# Editing a nanobody against an ABC transporter ATP-binding protein

The target was a bacterial ABC transporter ATP-binding protein.

Target sequence: MSPHTSVLTLDEVSIEFGGITALDGVTFDVRAGQICGLIGPNGAGKTTLFNCITRIYQPSGGRITWKGDDLLKVRPHALASAGIARTFQNLALFGGMTVFENTMAGGSSVKGGKRQMRDRAWALIERLELVDVADHHAAGLPFGTLKRVELARALMSEPQLLLLDEPAGGLTHSEVKELGDLIVSLRDEFGFAALLVEHHMGLVLGISDHVVALDFGHKIFEGTPAEVKDNPAVVAAYLGRAA

Starting nanobody, numbered sequentially along the chain: QVQLQESGGGLVQAGGSLRLSCAASGRTILLLIMGWYRQAPGKEREFVATILSRGDADYADSVKGRFTISRDNAKNTVYLQMNSLKPEDTAVYYCAANKFYTPVESFYNPANIAYWGQGTQVTVSS

The predicted pose of the binder on its target:
Amino acid sequence: MSPHTSVLTLDEVSIEFGGITALDGVTFDVRAGQICGLIGPNGAGKTTLFNCITRIYQPSGGRITWKGDDLLKVRPHALASAGIARTFQNLALFGGMTVFENTMAGGSSVKGGKRQMRDRAWALIERLELVDVADHHAAGLPFGTLKRVELARALMSEPQLLLLDEPAGGLTHSEVKELGDLIVSLRDEFGFAALLVEHHMGLVLGISDHVVALDFGHKIFEGTPAEVKDNPAVVAAYLGRAA
Amino acid sequence: QVQLQESGGGLVQAGGSLRLSCAASGRTILLLIMGWYRQAPGKEREFVATILSRGDADYADSVKGRFTISRDNAKNTVYLQMNSLKPEDTAVYYCAANKFYTPVESFYNPANIAYWGQGTQVTVSS
């Protein structure tokens, strides 16, 4: 698919909770193969937006289009078969299951026999350097290893859009760099688009092709990482919240 | 999205051997079901072999025991080693890959193949 082709479009997406506006007319798109970063201070609407895309929340207004179809008519359990996967925050691994079993769970909506699914899971476990821990329970593994397991589980459905919800949590600076390099490598290999949420800019600005900045439920700017980092409105939004 | 390029075809005497290669580009073949088809003059494309990500393979009865399919996922390449070649093996050989999310059994029907190579000619003289 051409890299200029939009695969996800948000058009004037709005949502209110008890009269409080959480998103107010948010418009942007994600293109094929693009890593799109979504930044903003805590409370800017990032998690609310992901919950609308994953169909946990129904927007009060606007439209979300996925590969030309109305995403707001897709039920949450049908997202993986529609080509959308979400991982990290709020999608914790099953601690009492092994690495292999957690990986297999990511393929539960994929058509195919158990032989094919086991073959797929082992291929991902090898690619993500998890062979040595494949029979270990997920509980108690190092955070960096758990992030790799979460990626293996997410990739089992071969998503065309990967929603990365604060993936850097619990990692050291060097581990964040390694994870960023891995995400870019996987995108280059598998060809998925990604929407990456962080409230701290480091990972997002390091690996994103395009960045969208939110504040108080509004898009305040979008552009390249360099353009967004230097944008006065973006800087002001972070300074106003950090104070 | 996936582009497949075959090489290694040519003319060989009956009883001889030949190794075909299929280089993939555009994306990784890691999770794809890969395989080979062939088409003799005046005939339909017919299944030859298929291989899963980890190397589990299946073959048409007409080639079982003589042909071996393999893959090198790091090189994004699939191979077909053809031994004990017969004149009836003469055909254009096509590398093929299945769609994402499709069962392995769909590979046996050429209508379900998502990606085809351009083909390489194999000619076995008697």

Every structure and binding effect described here came from computation, and none was measured.

## Step 1: L31M/I33Q/T102H

We began with three edits. In the binder's CDR1, L31 lay against target R120, L124, E158 and F190, while I33 grazed target Q116. In CDR3, the backbone of T102 hydrogen-bonded to that same glutamine.

The predicted binding call for L31M/I33Q/T102H was a large loss. The variant had no reliable placement on the target. Flexible methionine may have filled the leucine's site less well, but any of the three edits could have been responsible. The starting design remained the parent sequence, the best so far and the basis for the next step.

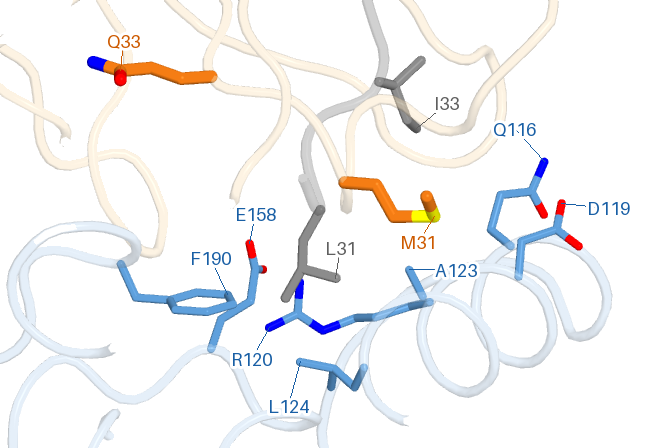
L31M and I33Q near target Q116, D119, R120, L124 and F190, with old side chains in gray, new ones in orange and target residues in blue. Throughout, dashed lines are the polar contacts of just the one model drawn; the text follows the consensus of the predictions, so the two can differ.

## Step 2: L52P/Y101R

Binder L52, in CDR2, rested on target R115 and D119. Binder Y101 leaned on target V110 and S157 and hydrogen-bonded to the backbone of S157 and E158.

For the L52P/Y101R variant, predicted binding deteriorated sharply, and we kept the parent sequence. No convincing complex emerged. Proline restricts the backbone and could have distorted CDR2, although we could not separate its effect from the arginine's.

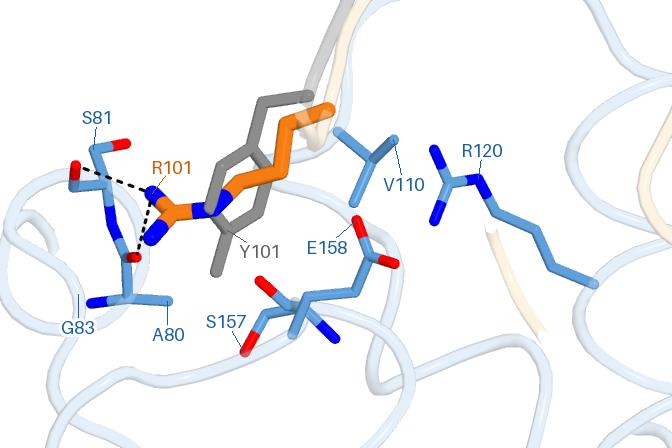
Y101R among target A80, S81, V110, R120, S157 and E158.

## Step 3: L31F/D56T

Here binder L31, next to target L124 and F190, became aromatic. Binder D56 had formed a salt bridge with target R115 while sitting near the like charge of D119.

Our calculations indicated that L31F/D56T strongly disfavored complex formation, so neither edit was kept. With no dependable structure, we could only infer that the ring was too bulky, or that losing the salt bridge outweighed any relief from repulsion.

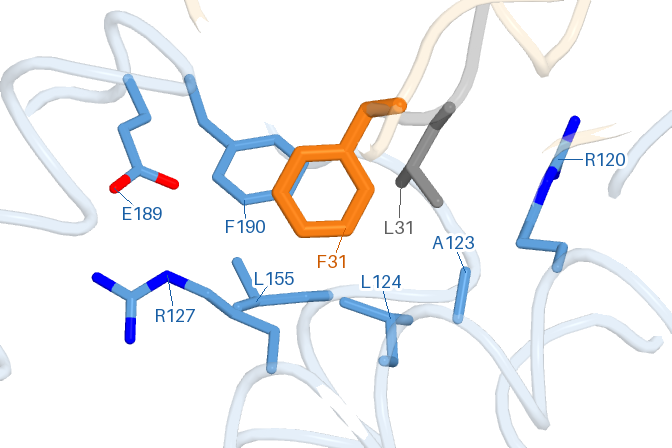
L31F beside target R120, A123, L124, R127 and F190.

## Step 4: R27Y/Y101H

Binder R27, in CDR1, made a salt bridge to target E158. Binder Y101 reached the backbone of that same glutamate and of its neighbor S157.

R27Y/Y101H left predicted affinity greatly diminished versus the parent sequence, which stayed in place. The binding geometry became uncertain. Tyrosine cannot supply a positive charge and histidine has a shorter reach than tyrosine, so two links to target E158 may have failed together.

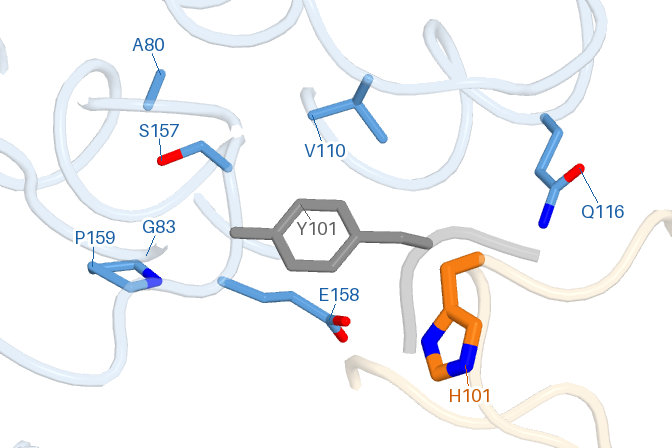
Y101H with target A80, V110, Q116, S157 and E158.

## Step 5: N98G/F100I/P103T

All three edits fell in the binder's CDR3. N98 had no lasting contact with the target, F100 lay against target E158, and P103 brushed target G112 and Q116.

Once N98G/F100I/P103T was introduced, the modelled interaction strengthened, and this became the parent sequence. Binder I100 contacted target S157 and E158, and its backbone hydrogen-bonded to target R120. Binder G98 still made no steady contact, and T103 stayed peripheral. Elsewhere, binder D58 gained a salt bridge with target R115, while binder Y101 lost its bond to target S157. Adding glycine and removing proline perhaps let the loop settle differently, but the credit belonged to the set.

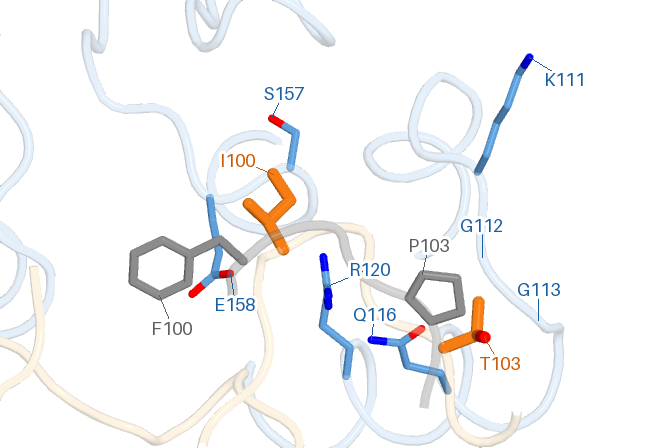
F100I and P103T near target G112, G113, Q116, R120, S157 and E158.

## Step 6: K99S/T102V

Binder K99 had no stable partner on the target, and T102 held target Q116 through a backbone hydrogen bond.

The computed binding call for K99S/T102V was a gain, and both edits joined the parent sequence. Binder S99 just reached target R120, and binder V102 kept the backbone bond. These contacts hardly explained the gain. One possibility was that removing a positive charge near target R120 eased repulsion.

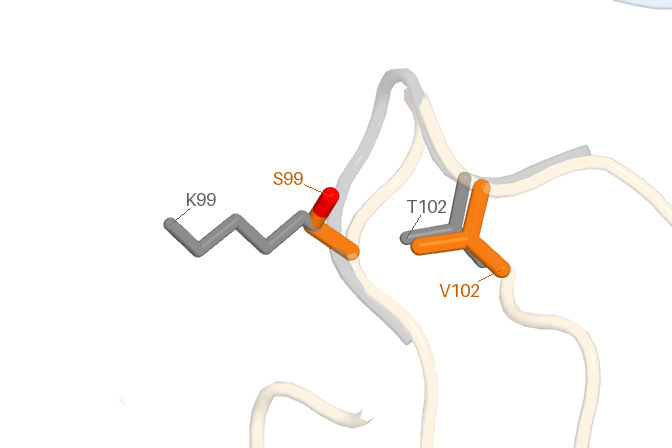
T102V and K99S, with no target residue near enough to be drawn.

## Step 7: L30D/S53Y/I100L

This step touched all three binder loops. L30 rested on target A123 and R127, and S53 bonded to target D119 through both backbone and side chain. I100 now lay against target V110, R120, S157 and E158.

For the L30D/S53Y/I100L variant, binding was predicted to deteriorate severely, and the edits were dropped. The nanobody could not be placed with confidence. Plausible causes included a charge on a nonpolar contact, a large ring replacing a small hydrogen-bonding group, and altered branching at position 100.

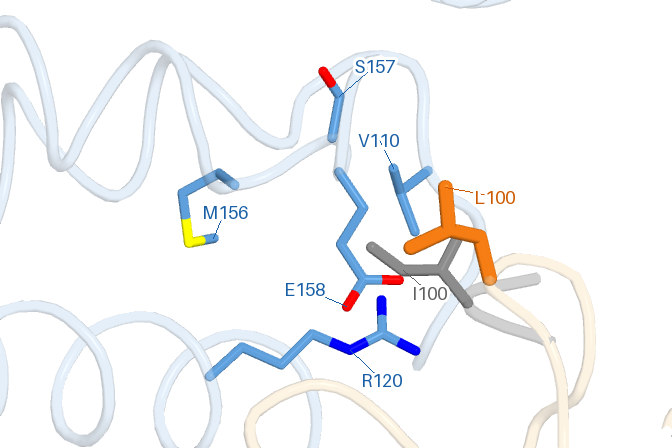
I100L laid onto the parent sequence's pose, with target V110, R120, M156, S157 and E158.

## Step 8: L31D/R54K

Binder L31 still sat among target R120, L124, E158 and F190. Binder R54 stretched along target D119, W122 and A123 and formed a salt bridge with E126.

Our calculations indicated that L31D/R54K heavily disfavored complex formation, leaving the parent sequence unchanged. There was no trustworthy complex to inspect. Since lysine preserved the charge, the likelier culprit was aspartate, which would be costly to bury beside hydrophobic residues and the target's acidic E158.

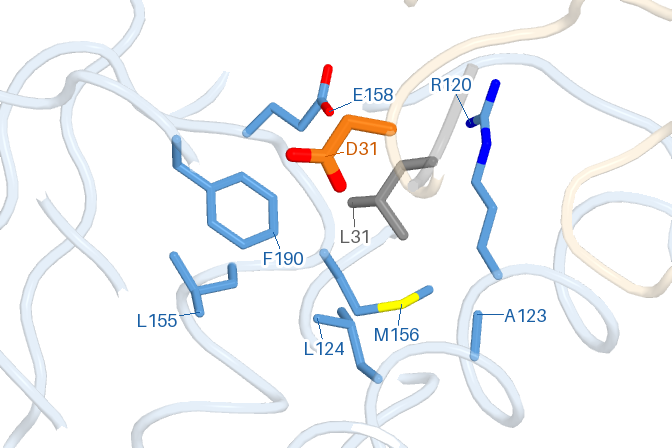
L31D superimposed on the parent sequence's pose, with target R120, L124, E158 and F190.

## Step 9: L52F/I100N

Binder L52 contacted target R115 and D119. Binder I100 spanned target V110, R120, S157 and E158, with its backbone bonded to R120.

With L52F/I100N, expected affinity fell far below that of the parent sequence, and the pair was discarded. Binder F52 kept the leucine's partners, but N100 retained only target E158 and lost the backbone bond. That suggested a polar amide was a poor substitute for isoleucine, though it did not clear the phenylalanine.

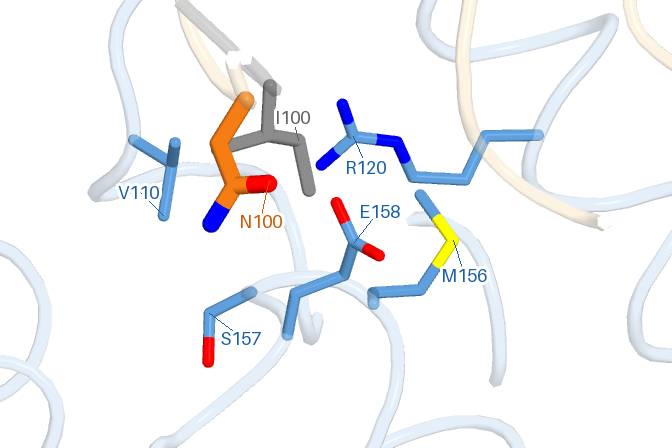
I100N beside target V110, R120, M156, S157 and E158.

## Step 10: L30F/A57E

Binder L30 lay on the target helix carrying A123 and R127, while binder A57 only skimmed target R115.

Once L30F/A57E was introduced, the predicted interaction weakened greatly, so the parent sequence stood. No clear binding arrangement was found. The ring may have fitted the helix poorly, or the glutamate may have crowded too much negative charge between binder D56 and D58.

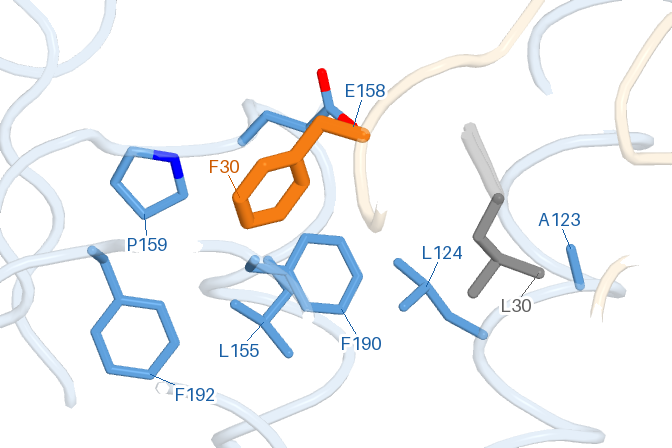
L30F overlaid on the parent sequence's pose, with target A123, L124, L155, E158 and F190.

## Step 11: R54Y/Y101R

Binder R54 paired with target E126 and lay along D119, W122 and A123. By now, binder Y101 made only glancing contacts with target A80, S81, K111 and R120.

The predicted binding call for R54Y/Y101R was a gain, giving us a new parent sequence. Binder Y54 gave up the salt bridge but kept the backbone bond to target D119 and covered D119, W122, A123 and E126. Binder R101 merely brushed target S81. Elsewhere in the binder, L30 reached target F190, the V104 backbone bonded to target Q116, and S53 lost its side-chain bond to target D119.

A broad ring plausibly suited this helix face. Y101R had also appeared in step 2, so that loss probably reflected the proline or the earlier CDR3, in which Y101 did more.

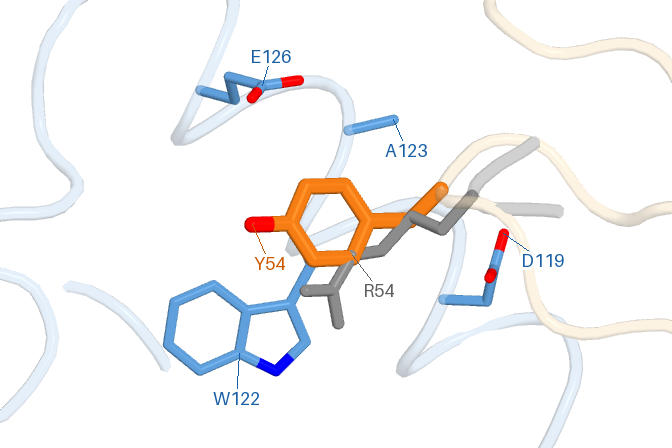
R54Y against target D119, W122, A123 and E126.

## Step 12: Y54R/T103L

Binder Y54, spread over target D119, W122, A123 and E126, went back to arginine. Binder T103 had lightly touched target G112 and Q116.

Our calculations indicated that Y54R/T103L disfavored complex formation, and we retained the parent sequence. In the binder, R54 recovered its salt bridge to target E126, L103 settled against target K111 and G112, and R101 bonded to the backbone of target A80. However, binder L30 lost target F190. The added contacts apparently did not repay what was given up.

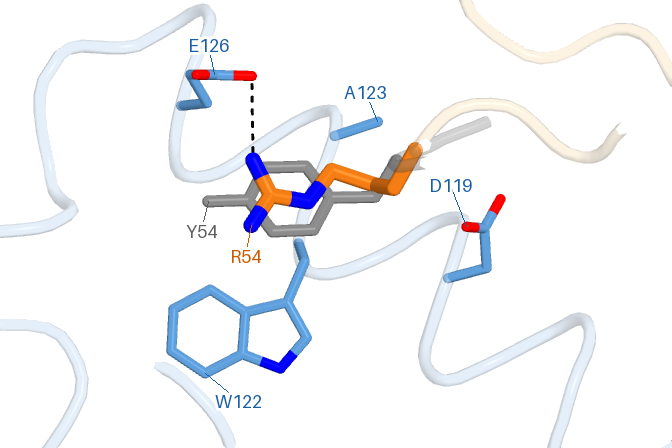
Y54R beside target D119, W122, A123 and E126.

## Step 13: Y54R/A57T

The same reversal on the target's W122 helix now came with an edit to binder A57, at the fringe of target R115.

Y54R/A57T left computed affinity diminished versus the parent sequence and was not carried forward. Binder R54 regained its salt bridge and bonded to the backbone of target W122, and binder L31 and S53 gained hydrogen bonds too. Binder T57 stayed marginal, D58 lost its bridge to target R115, and L30 again lost target F190. Two losses with different companion edits suggested that tyrosine was preferable at 54, though it was never changed alone.

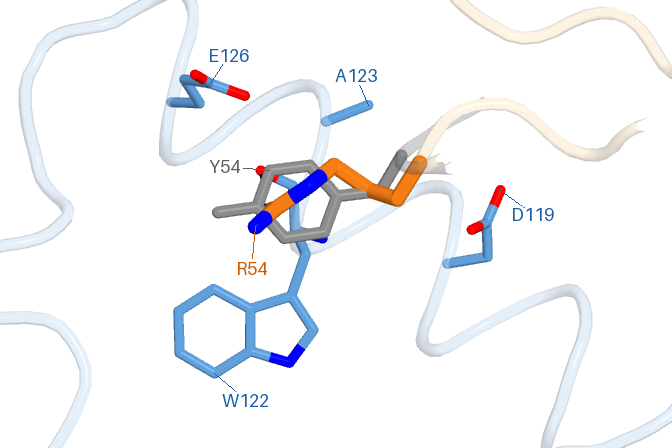
Y54R with target D119, W122, A123 and E126.

## Step 14: T28Y/I100V

Binder T28 nestled against target E189 and F190, with a backbone-to-backbone hydrogen bond to E189. Binder I100 contacted target R120 and E158.

Once T28Y/I100V was introduced, the modelled interaction weakened drastically, and the parent sequence was kept. The variant found no well-defined position on the target. Tyrosine might have pushed the paired backbones apart, while the shorter valine might have left a gap.

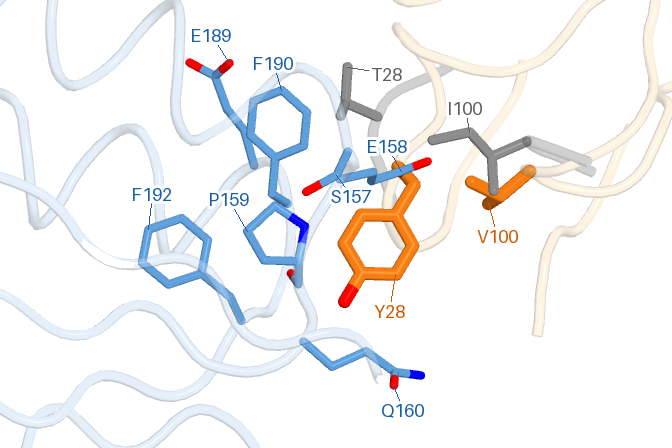
T28Y and I100V laid onto the parent sequence's pose, with target S157, E158, E189 and F190.

## The resulting design

The best design overall came from step 11 and carried R54Y/N98G/K99S/F100I/Y101R/T102V/P103T. It was predicted to bind far better than the start, with a confidently modelled interface.

Final sequence: QVQLQESGGGLVQAGGSLRLSCAASGRTILLLIMGWYRQAPGKEREFVATILSYGDADYADSVKGRFTISRDNAKNTVYLQMNSLKPEDTAVYYCAAGSIRVTVESFYNPANIAYWGQGTQVTVSS

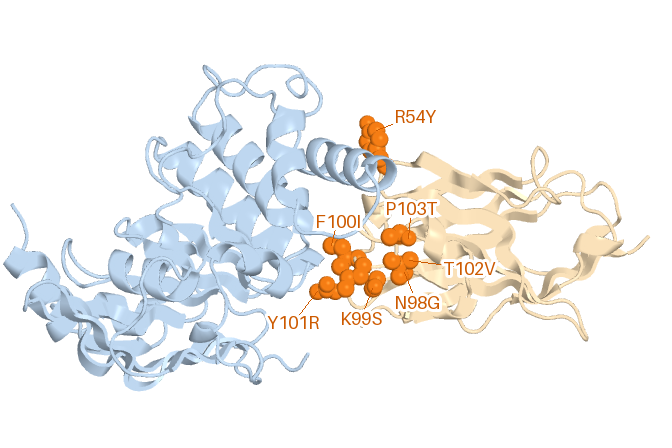
The whole final complex, with the target in pale blue, the binder in pale orange and side chains that differ from the start as orange spheres.

## What this target wanted from a binder

Because edits always came in groups, these preferences remained inferences. In CDR1, the predictions favored a positive R27 facing target E158, a compact T28 beside target E189, and leucines at 30 and 31 on the patch around target A123, L124 and F190.

In CDR2, they favored leucine at 52, a small residue at 53 and tyrosine at 54, the last lying across target W122 and A123. The binder backbone from 53 to 56 hydrogen-bonded to target D119, and the acidic binder residues D56 and D58 paired with target R115.

In CDR3, they favored isoleucine at 100 against target R120 and E158, in a loop that offered the backbones of V102 and V104 to target Q116.

The predictions argued against variants that put acidic or aromatic residues at binder 30 or 31, bulky rings at 28 or 53, proline at 52, or even a close relative in place of I100. They also gave no automatic reward for more polar contacts: around binder position 54, designs with aromatic packing were favored over those with a salt bridge and extra hydrogen bonds.